Scientist: The target is subunit 2 of the molybdopterin converting factor from Thermoplasmatales, and the binder is a nanobody.

The target sequence is: MIEFTNDKINKDKIIDSLRSGMAGAIVTFSGTVRSFDETSDNIRALYYEAYIDMAESIIRGIIDDAKSRYNIIDASVSQRLGIIPVGDESIYIAVSAPHRNDAFDACRFIIDRIKTEPPIWKKEIYNDSELWKSDFK

The starting binder is: QVQLQESGGGLVQAGGSLRLSCAASGFVEGINVMGWYRQAPGKEREFVAAIVRQGNTYYADSVKGRFTISRDNAKNTVYLQMNSLKPEDTAVYYCAAVIVSSSYSIIYWGQGTQVTVSS

The predicted pose of the binder on its target:
């Protein structure tokens, strides 16, 4: 499943969708918004945008590549868009597999490609007045 | 600014092949993704194929195995090789280029090239 949402990511729903009698492992990755990066230490939120149609097609291809390389049952990617305050998840990835090594390897492969390939970008928000204007798109 | 110029469209019989080209000019150093969309009459524009800066390629399910996207970096040109064409591939094909920076993104479109596949 590939999801773009403006709502808080429903992690329990995602994990439940991956349950299987064939799964010996579910590995997840939570990308969370930090209050700092290499150049800033006062980030209040990130504003995420994407060209959704293109981003979804690329992420589907990344998941298909992971399935061809690793013995996994299924994978799910949820990308939150819009204003995401510090501490919230911007992305959530879940991978189910019969064995844990394939689940770990595929989850790592998927996030590493997603961070560099699809047209998903973010703007840093440094103060509450920008958050107060949150309906700017 | 980026300008995109498509070429290579035309009329072809079902089962035939065409090769589309998209030459990029202007500020090409910032392009992260190049790709192809298509729009048939009365339908929404749909994704066909993309190539990312890193070289990986991606395709819509409807064209997988029949279409191949490639890139010539020296010419800043992407190509779409379309084989085993079907009447449902009839559309205007648009080149797209996406620039992503830390704080913004922009998509540039070409003018489109007509592909017509006769039965």
């Amino acid at each position: 499943m590939i999801e773009f949402t403006n709502d808080k990511i429903n992690k329990d729903k995602i994990i439940d969708s991956l349950r299987s009698g064939m799964a010996g492992a579910i590995v997840t990755f939570s990308g969370t918004v930090r209050s700092f990066d290499e150049t800033s230490d006062n980030i209040r939120a990130l504003y995420y945008e994407a060209y959704i149609d293109m981003a979804e097609s690329i992420i589907r291809g990344i998941i298909d590549d992971a399935k061809s390389r690793y013995n996994i049952i299924d994978a799910s990617v949820s990308q939150r868009l819009g204003i995401i305050p510090v501490g919230d998840e911007s992305i959530y990835i879940a991978v189910s597999a019969p064995h844990r090594n394939d689940a770990f390897d595929a989850c790592r492969f998927i996030i590493d490609r997603i961070k560099t390939e699809p047209p998903i970008w973010k703007k840093e928000i440094y103060n509450d007045s920008e958050l107060w204007k949150s309906d700017f798109k | 600014q980026v300008q995109l110029q498509e070429s290579g469209g035309g009329l072809v019989q079902a089962g035939g092949s065409l090769r589309l080209s998209c030459a990029a000019s202007g500020f090409v150093e910032g392009i992260n993704v190049m790709g192809w969309y298509r729009q048939a009459p009365g339908k929404e524009r749909e994704f066909v194929a993309a190539i990312v800066r890193q070289g990986n390629t991606y395709y819509a399910d409807s064209v997988k195995g029949r279409f191949t996207i490639s890139r010539d970096n020296a010419k800043n040109t992407v190509y779409l090789q379309m084989n085993s064409l079907k009447p449902e591939d009839t559309a205007v094909y648009y080149c797209a280029a996406v620039i992503v920076s830390s704080s913004y993104s922009i998509i540039y479109w070409g003018q489109g090239t007509q592909v017509t596949v006769s039965s």

Where do they meet?

Colleague: The site includes the target's helical residues Met54, Ile58 and Arg113, loop residues Tyr51, Glu117 and Pro119, and a strand carrying Trp121. Numbering runs sequentially along each chain, without an antibody scheme. All structures and binding outcomes here are computed, not measured.

Scientist: How do you rate the substitution I107T: does it help, hurt, or stay neutral?

Colleague: It hurts predicted binding badly. In the binder's CDR3, Ile107 rests against target Tyr51 and hydrogen-bonds to it through the backbone. With threonine, no reliable complex emerges. A smaller, more polar side chain probably covers the aromatic ring poorly.

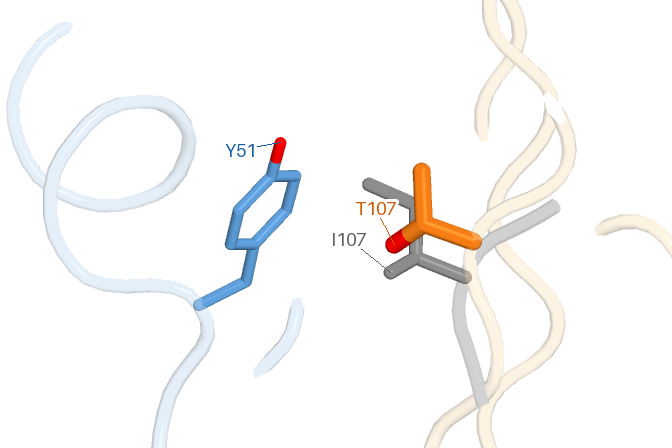
I107T beside target Tyr51, with the old side chain gray, the new one orange and target residues blue. Only one of the repeated predictions is pictured each time, with dashes for its possible hydrogen bonds; a bond that most other predictions lack is treated as absent in the text.

Scientist: Will the target be bound less tightly after Y58I?

Colleague: Yes, far less tightly, by prediction. The binder's CDR2 residue Tyr58 lies against target Ile58, Gly61, Ile62 and Glu117, and hydrogen-bonds to Arg113 and Glu117. The variant cannot be placed with confidence. Isoleucine is hydrophobic but lacks both the broad ring and the hydroxyl, which may explain the loss.

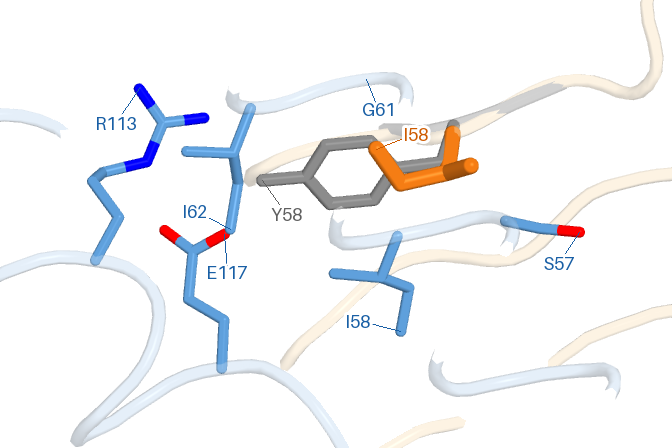
Y58I overlaid on the earlier pose, near target Ile58, Arg113 and Glu117.

Scientist: Does Y58E with S103D reduce the binder's affinity?

Colleague: Yes, it sharply reduces predicted affinity, leaving no dependable pose. Glutamate removes the binder's Tyr58 ring and would put a negative charge near target Glu117. Ser103, in CDR3, only grazes target Lys122 and Lys123 beforehand. I suspect position 58, but this step doesn't separate the two.

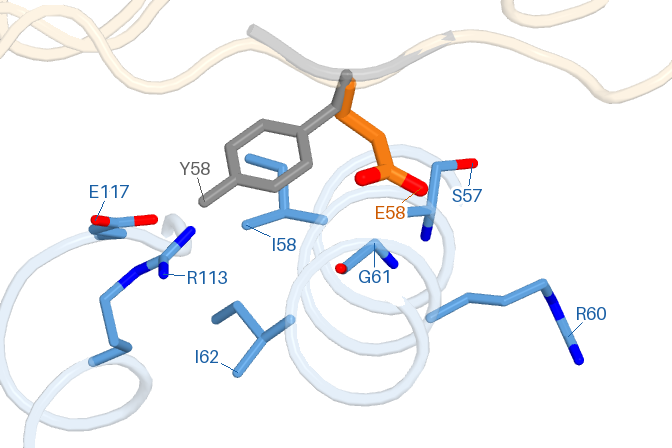
Y58E overlaid on the earlier pose, near target Ile58, Arg113 and Glu117.

Scientist: Explain what V98W with I107F does to binding.

Colleague: The pair enhances predicted binding, and this variant becomes the current lead. In CDR3, Val98 touches target Tyr51 and Met54, whereas Trp98 reaches Pro119, Ile120 and Trp121. Binder Phe107 covers Met54 as well as Tyr51. Elsewhere in the binder, Phe47 gains Met54, while Val100 loses its packing against Pro119 and Trp121. Neither substitution can take sole credit from this comparison.

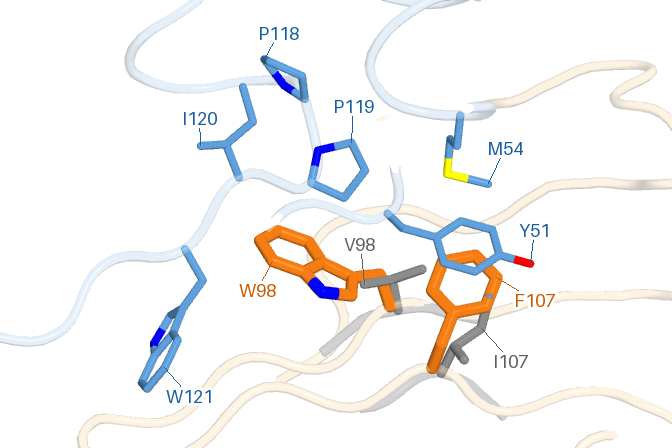
V98W and I107F among target Tyr51, Met54, Pro119 and Trp121.

Scientist: I'm deciding whether to order the F107I variant. Does it bind better or worse than the current lead?

Colleague: Worse; predicted binding drops, so Phe107 stays. Isoleucine keeps target Tyr51 but loses Met54, suggesting that the larger ring is useful because it spans both.

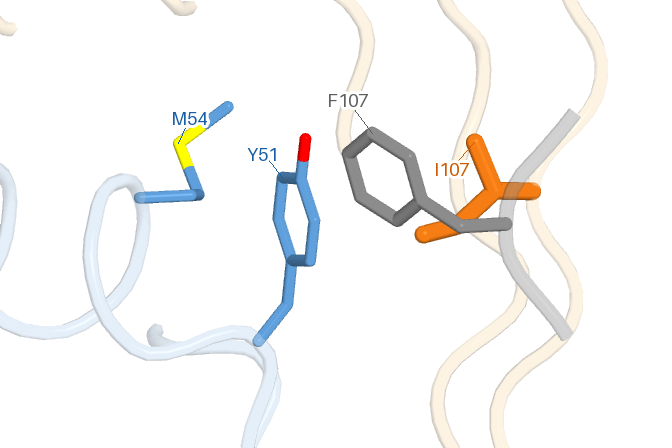
F107I beside target Tyr51 and Met54.

Scientist: How does N56K with Y58K rate: helpful, harmful, or neutral?

Colleague: Very harmful in the prediction, with no trustworthy pose. The binder's CDR2 residues Asn56 and Tyr58 both touch and hydrogen-bond to target Glu117. Lysines might seem suited to that acid, but they probably cannot reproduce the fit, and target Arg113 nearby could repel them.

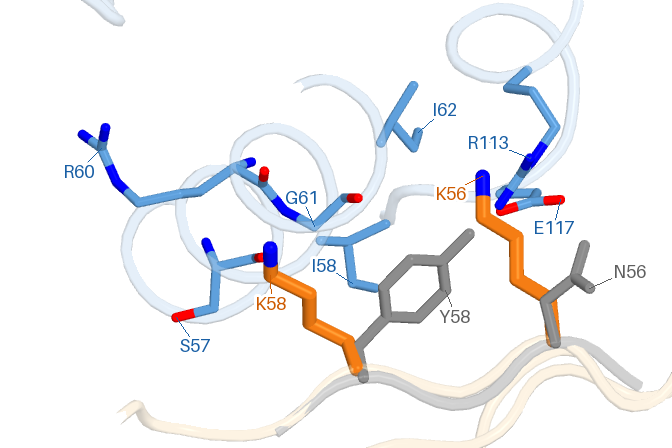
N56K and Y58K overlaid on the earlier pose, near target Arg113 and Glu117.

Scientist: Will the target be held less tightly after V100W?

Colleague: Yes, less tightly, as modelled. In the current lead, CDR3's Val100 only brushes target Trp121. Tryptophan skims the target from Thr116 to Ile120 without settling against it, so the extra bulk apparently buys no useful packing.

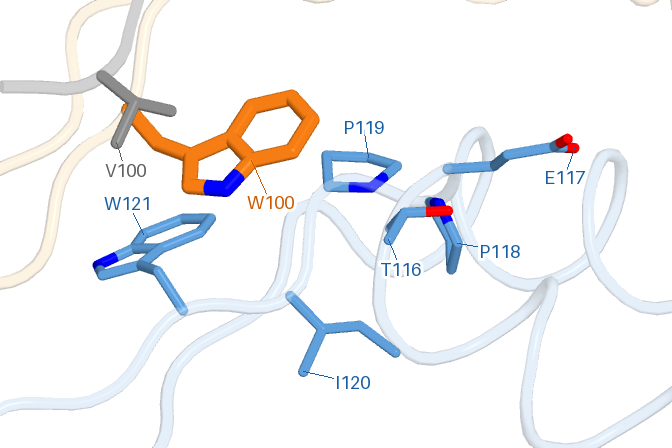
V100W beside the target stretch from Thr116 to Trp121.

Scientist: Do V100E and S105Y together lower affinity?

Colleague: Yes, computed affinity falls steeply. Binder Glu100 trades a faint touch on target Trp121 for no lasting contact. Tyr105, also in CDR3, leans on Trp121 as serine does, and binder Trp98 loses target Ile120. An unpartnered charge beside a hydrophobic patch may be costly, though the tyrosine's bulk could contribute too.

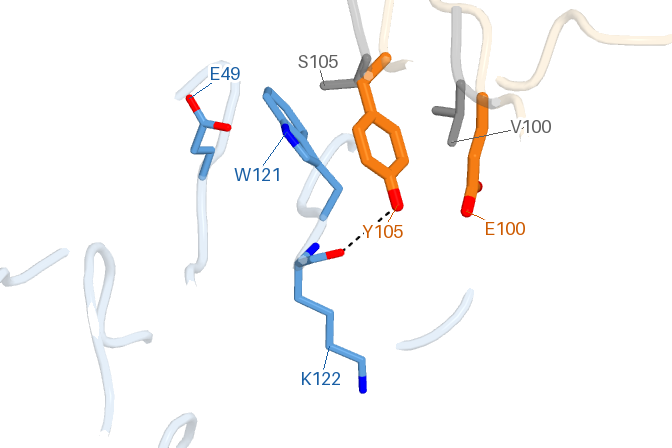
V100E and S105Y near target Glu49, Trp121 and Lys122.

Scientist: Tell me what Y58A with S105D does to binding.

Colleague: It severely impairs predicted binding. Binder Ala58 reaches only target Ser57 and Ile58, giving up the hydrogen bonds to Arg113 and Glu117, while binder Asp105 still meets Trp121. Other contacts shift: binder Val33 moves from target Met54 to Ile58, and target Asp53 exchanges binder Tyr37 for Phe47. Losing Tyr58 plausibly unsettles the interface, although the aspartate may share the blame.

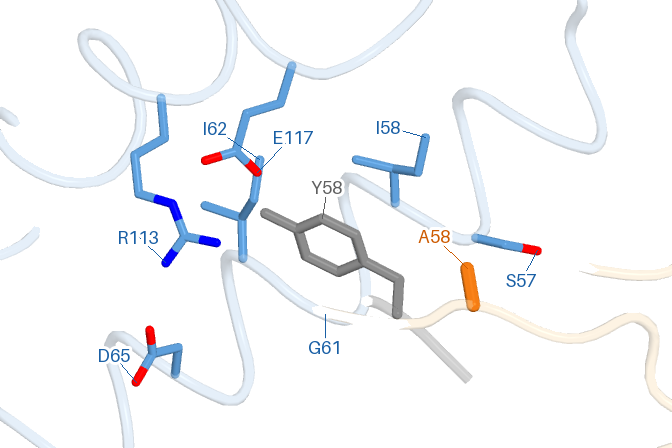
Y58A near target Ser57, Ile58, Arg113 and Glu117.

Scientist: Suppose I order Y58H with W98A. Is that better or worse than the current lead?

Colleague: Much worse; expected binding drops and the pose becomes uncertain. Histidine is aromatic but may be too short to bridge target Arg113 and Glu117. Alanine meanwhile removes the binder ring lying on target Pro119, Ile120 and Trp121. Either loss could matter.

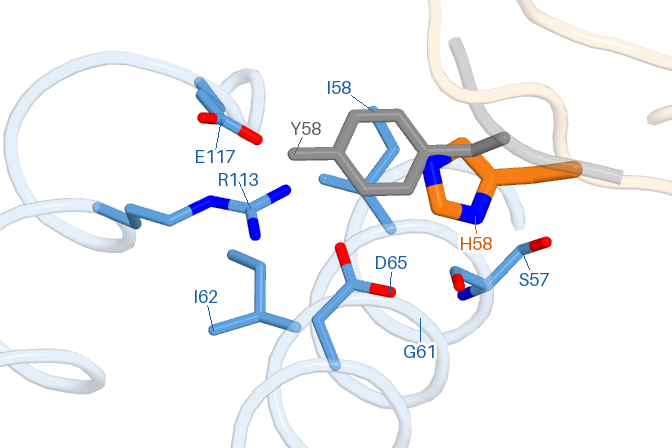
Y58H near target Ile58, Arg113 and Glu117.

Scientist: Rate S103Q for me: helps, hurts, or neutral?

Colleague: Neutral, by prediction, so the current lead keeps serine. Either side chain makes only glancing contact with target Trp121, which may be why the exchange matters little. Binder Phe47 loses target Met54 without evident cost.

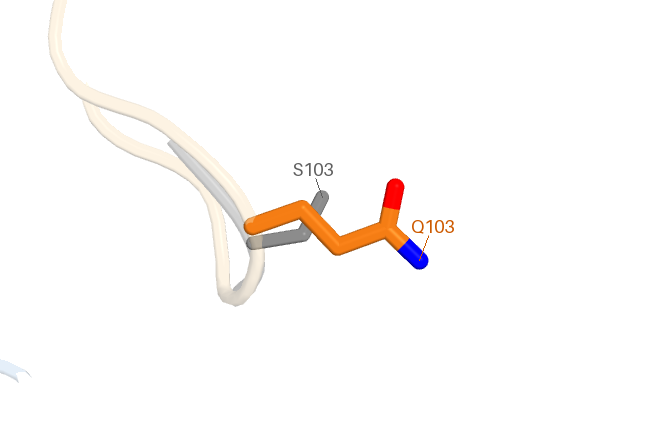
S103Q, with no target residue close enough to be drawn.

Scientist: Will binding be looser after V33R with Y104W?

Colleague: Yes, it is predicted to be far looser, and no convincing complex forms. The binder's CDR1 residue Val33 sits against target Met54, while Tyr104 in CDR3 scarcely reaches Trp121. A long, charged arginine probably suits that hydrophobic contact poorly, but its effect isn't isolated.

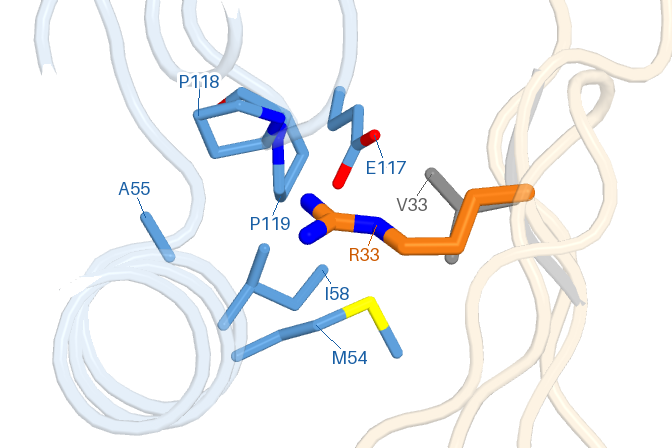
V33R overlaid on the earlier pose, near target Met54, Ile58 and Glu117.

Scientist: Does V52I with F107M reduce affinity?

Colleague: Yes, it greatly reduces modelled affinity. Beforehand, Val52 in CDR2 contacts target Glu117, and binder Phe107 spans Tyr51 and Met54. Afterwards there is no reliable pose, so contacts cannot show why such mild changes cost so much. Crowding at 52 and losing the flat ring at 107 are both possibilities.

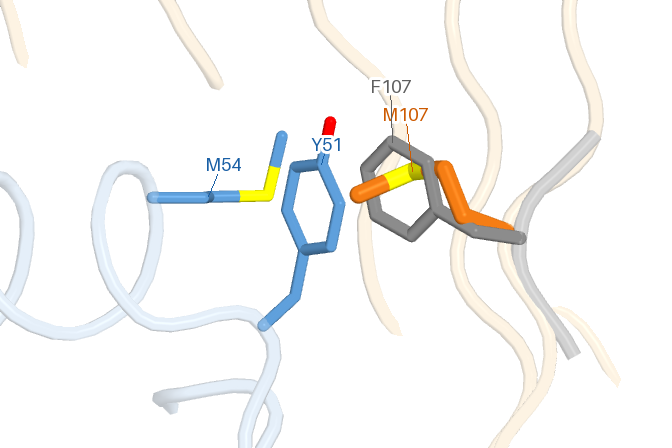
F107M overlaid on the earlier pose, beside target Tyr51 and Met54.

Scientist: Explain the effect of W98V on binding.

Colleague: It enhances predicted binding and is carried forward. Binder residue 98 leaves target Pro119, Ile120 and Trp121 and returns to Tyr51 and Met54. Binder Val100 regains Pro119, and Val33 regains target Ile58. The framework gives up some packing through Tyr37 and Phe47, and its Asp61 approaches the like-charged target Asp64, yet valine seems to let the loops fit better. The current lead now differs from the start only by I107F, which credits the earlier gain to phenylalanine.

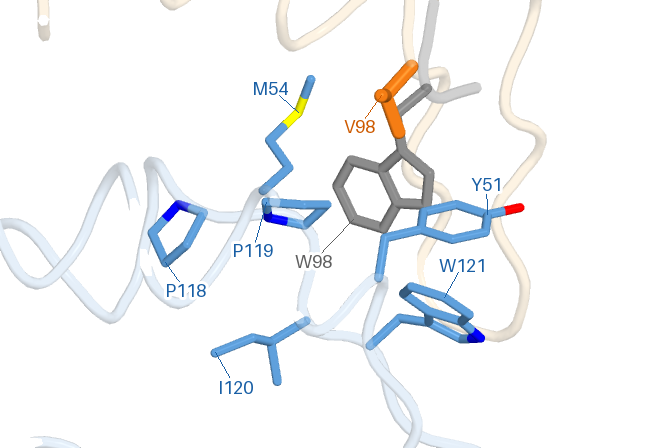
W98V among target Tyr51, Met54, Pro119 and Trp121.

Scientist: I'm considering ordering S103Y. Does it bind better or worse than the current lead?

Colleague: Worse; computed binding drops. Binder Ser103 now rests on target Lys123. Tyrosine hydrogen-bonds to Lys123 through its own backbone, touches target Ser134 and bonds to that residue's backbone, while binder Tyr37 regains Met54. These added contacts don't explain the decline.

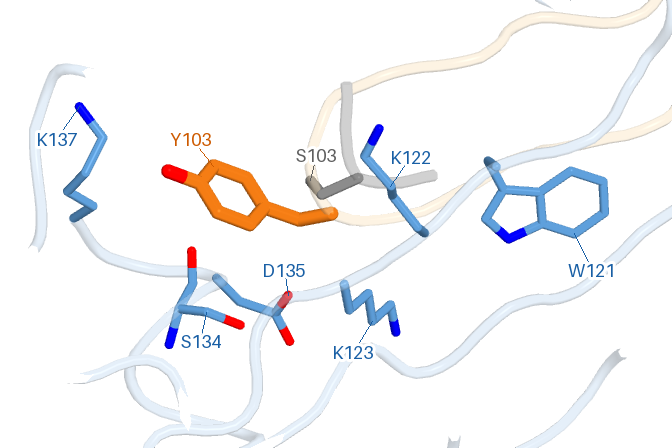
S103Y near target Trp121, Lys123 and Ser134.

Scientist: Would you rate S105G as helping, hurting, or neutral?

Colleague: It helps predicted binding and joins the current lead. Binder Ser105 lies against target Tyr51 and Trp121, with a backbone hydrogen bond to Tyr51. Glycine keeps only that bond, so the contacts alone don't account for the gain. Perhaps its greater backbone freedom lets CDR3 settle with less strain.

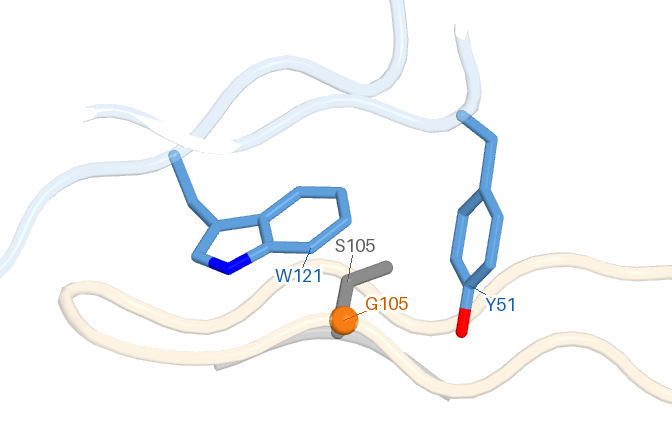
S105G beside target Tyr51 and Trp121.

Scientist: Will the target be bound less tightly after S103Y with G105N?

Colleague: Yes, far less tightly, in the prediction. Binder Ser103 lightly brushes target Trp121, Lys122 and Lys123, whereas Tyr103 finds no stable partner. Binder Asn105 keeps the backbone bond to Tyr51 and adds contact with Trp121. The tyrosine is already unfavorable alone, and giving up glycine's flexibility may add to that.

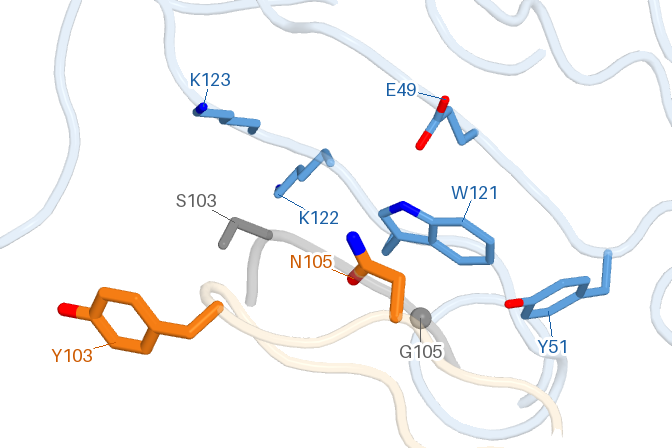
S103Y and G105N near target Tyr51, Trp121 and Lys123.

Scientist: Does Q54G reduce the binder's affinity?

Colleague: No, it leaves predicted affinity about as it is, and the current lead stands. Gln54, in CDR2, hydrogen-bonds to the backbone of target Thr116 in the starting design, but here only skims Thr116 and Glu117. Glycine makes no persistent contact, so little seems to be lost.

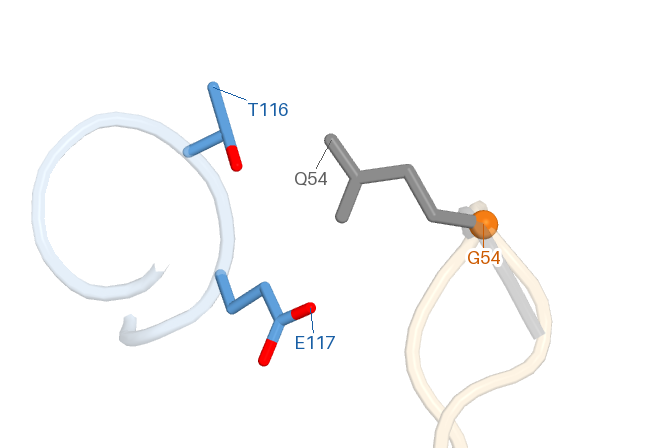
Q54G beside target Thr116 and Glu117.

Scientist: Which design ranks highest overall?

Colleague: The one carrying I107F and S105G. It is predicted to bind far better than the start, with a confidently modelled interface.

Its sequence is: QVQLQESGGGLVQAGGSLRLSCAASGFVEGINVMGWYRQAPGKEREFVAAIVRQGNTYYADSVKGRFTISRDNAKNTVYLQMNSLKPEDTAVYYCAAVIVSSSYGIFYWGQGTQVTVSS

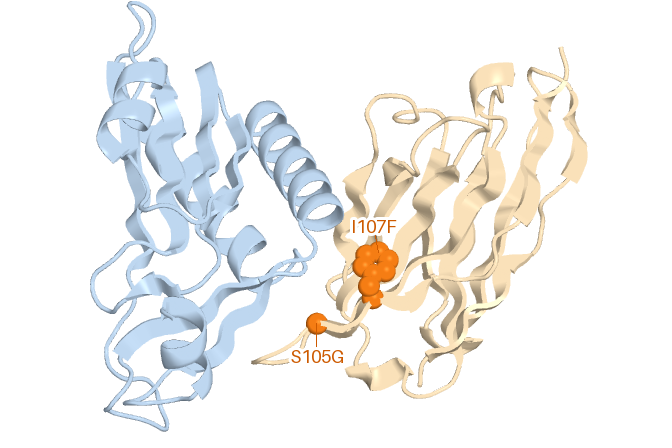
The whole final complex, with the target pale blue, the binder pale orange and the changes I107F and S105G as orange spheres.

Scientist: So what does this target want from a binder?

Colleague: The predictions favor two aromatic anchors. Binder Tyr58 lays its ring against the target helix at Ile58, Gly61 and Ile62 while hydrogen-bonding to Arg113 and Glu117, and every variant replacing it fares far worse. Binder Phe107 covers target Tyr51 and Met54 together.

Around those anchors, they favor compact binder residues: valine at 98 against Tyr51 and Met54, valine at 100 against Pro119 and Trp121, and glycine at 105, bonding to Tyr51 through its backbone. Binder Val33 meets target Met54 and Ile58, while Val52 and Asn56 meet Glu117, though these three are only varied alongside other substitutions. In the framework, Tyr37 hydrogen-bonds to target Asp53 and Lys64 forms a salt bridge with target Asp64, both untested.

The predictions tolerate glycine at binder position 54 and glutamine at 103. They disfavor tryptophan in place of valine at 98 or 100, tyrosine at 103, and the combinations that put charges beside the target's hydrophobic patches. Extra contact alone is a poor guide here, since a smaller side chain can give the better predicted binder.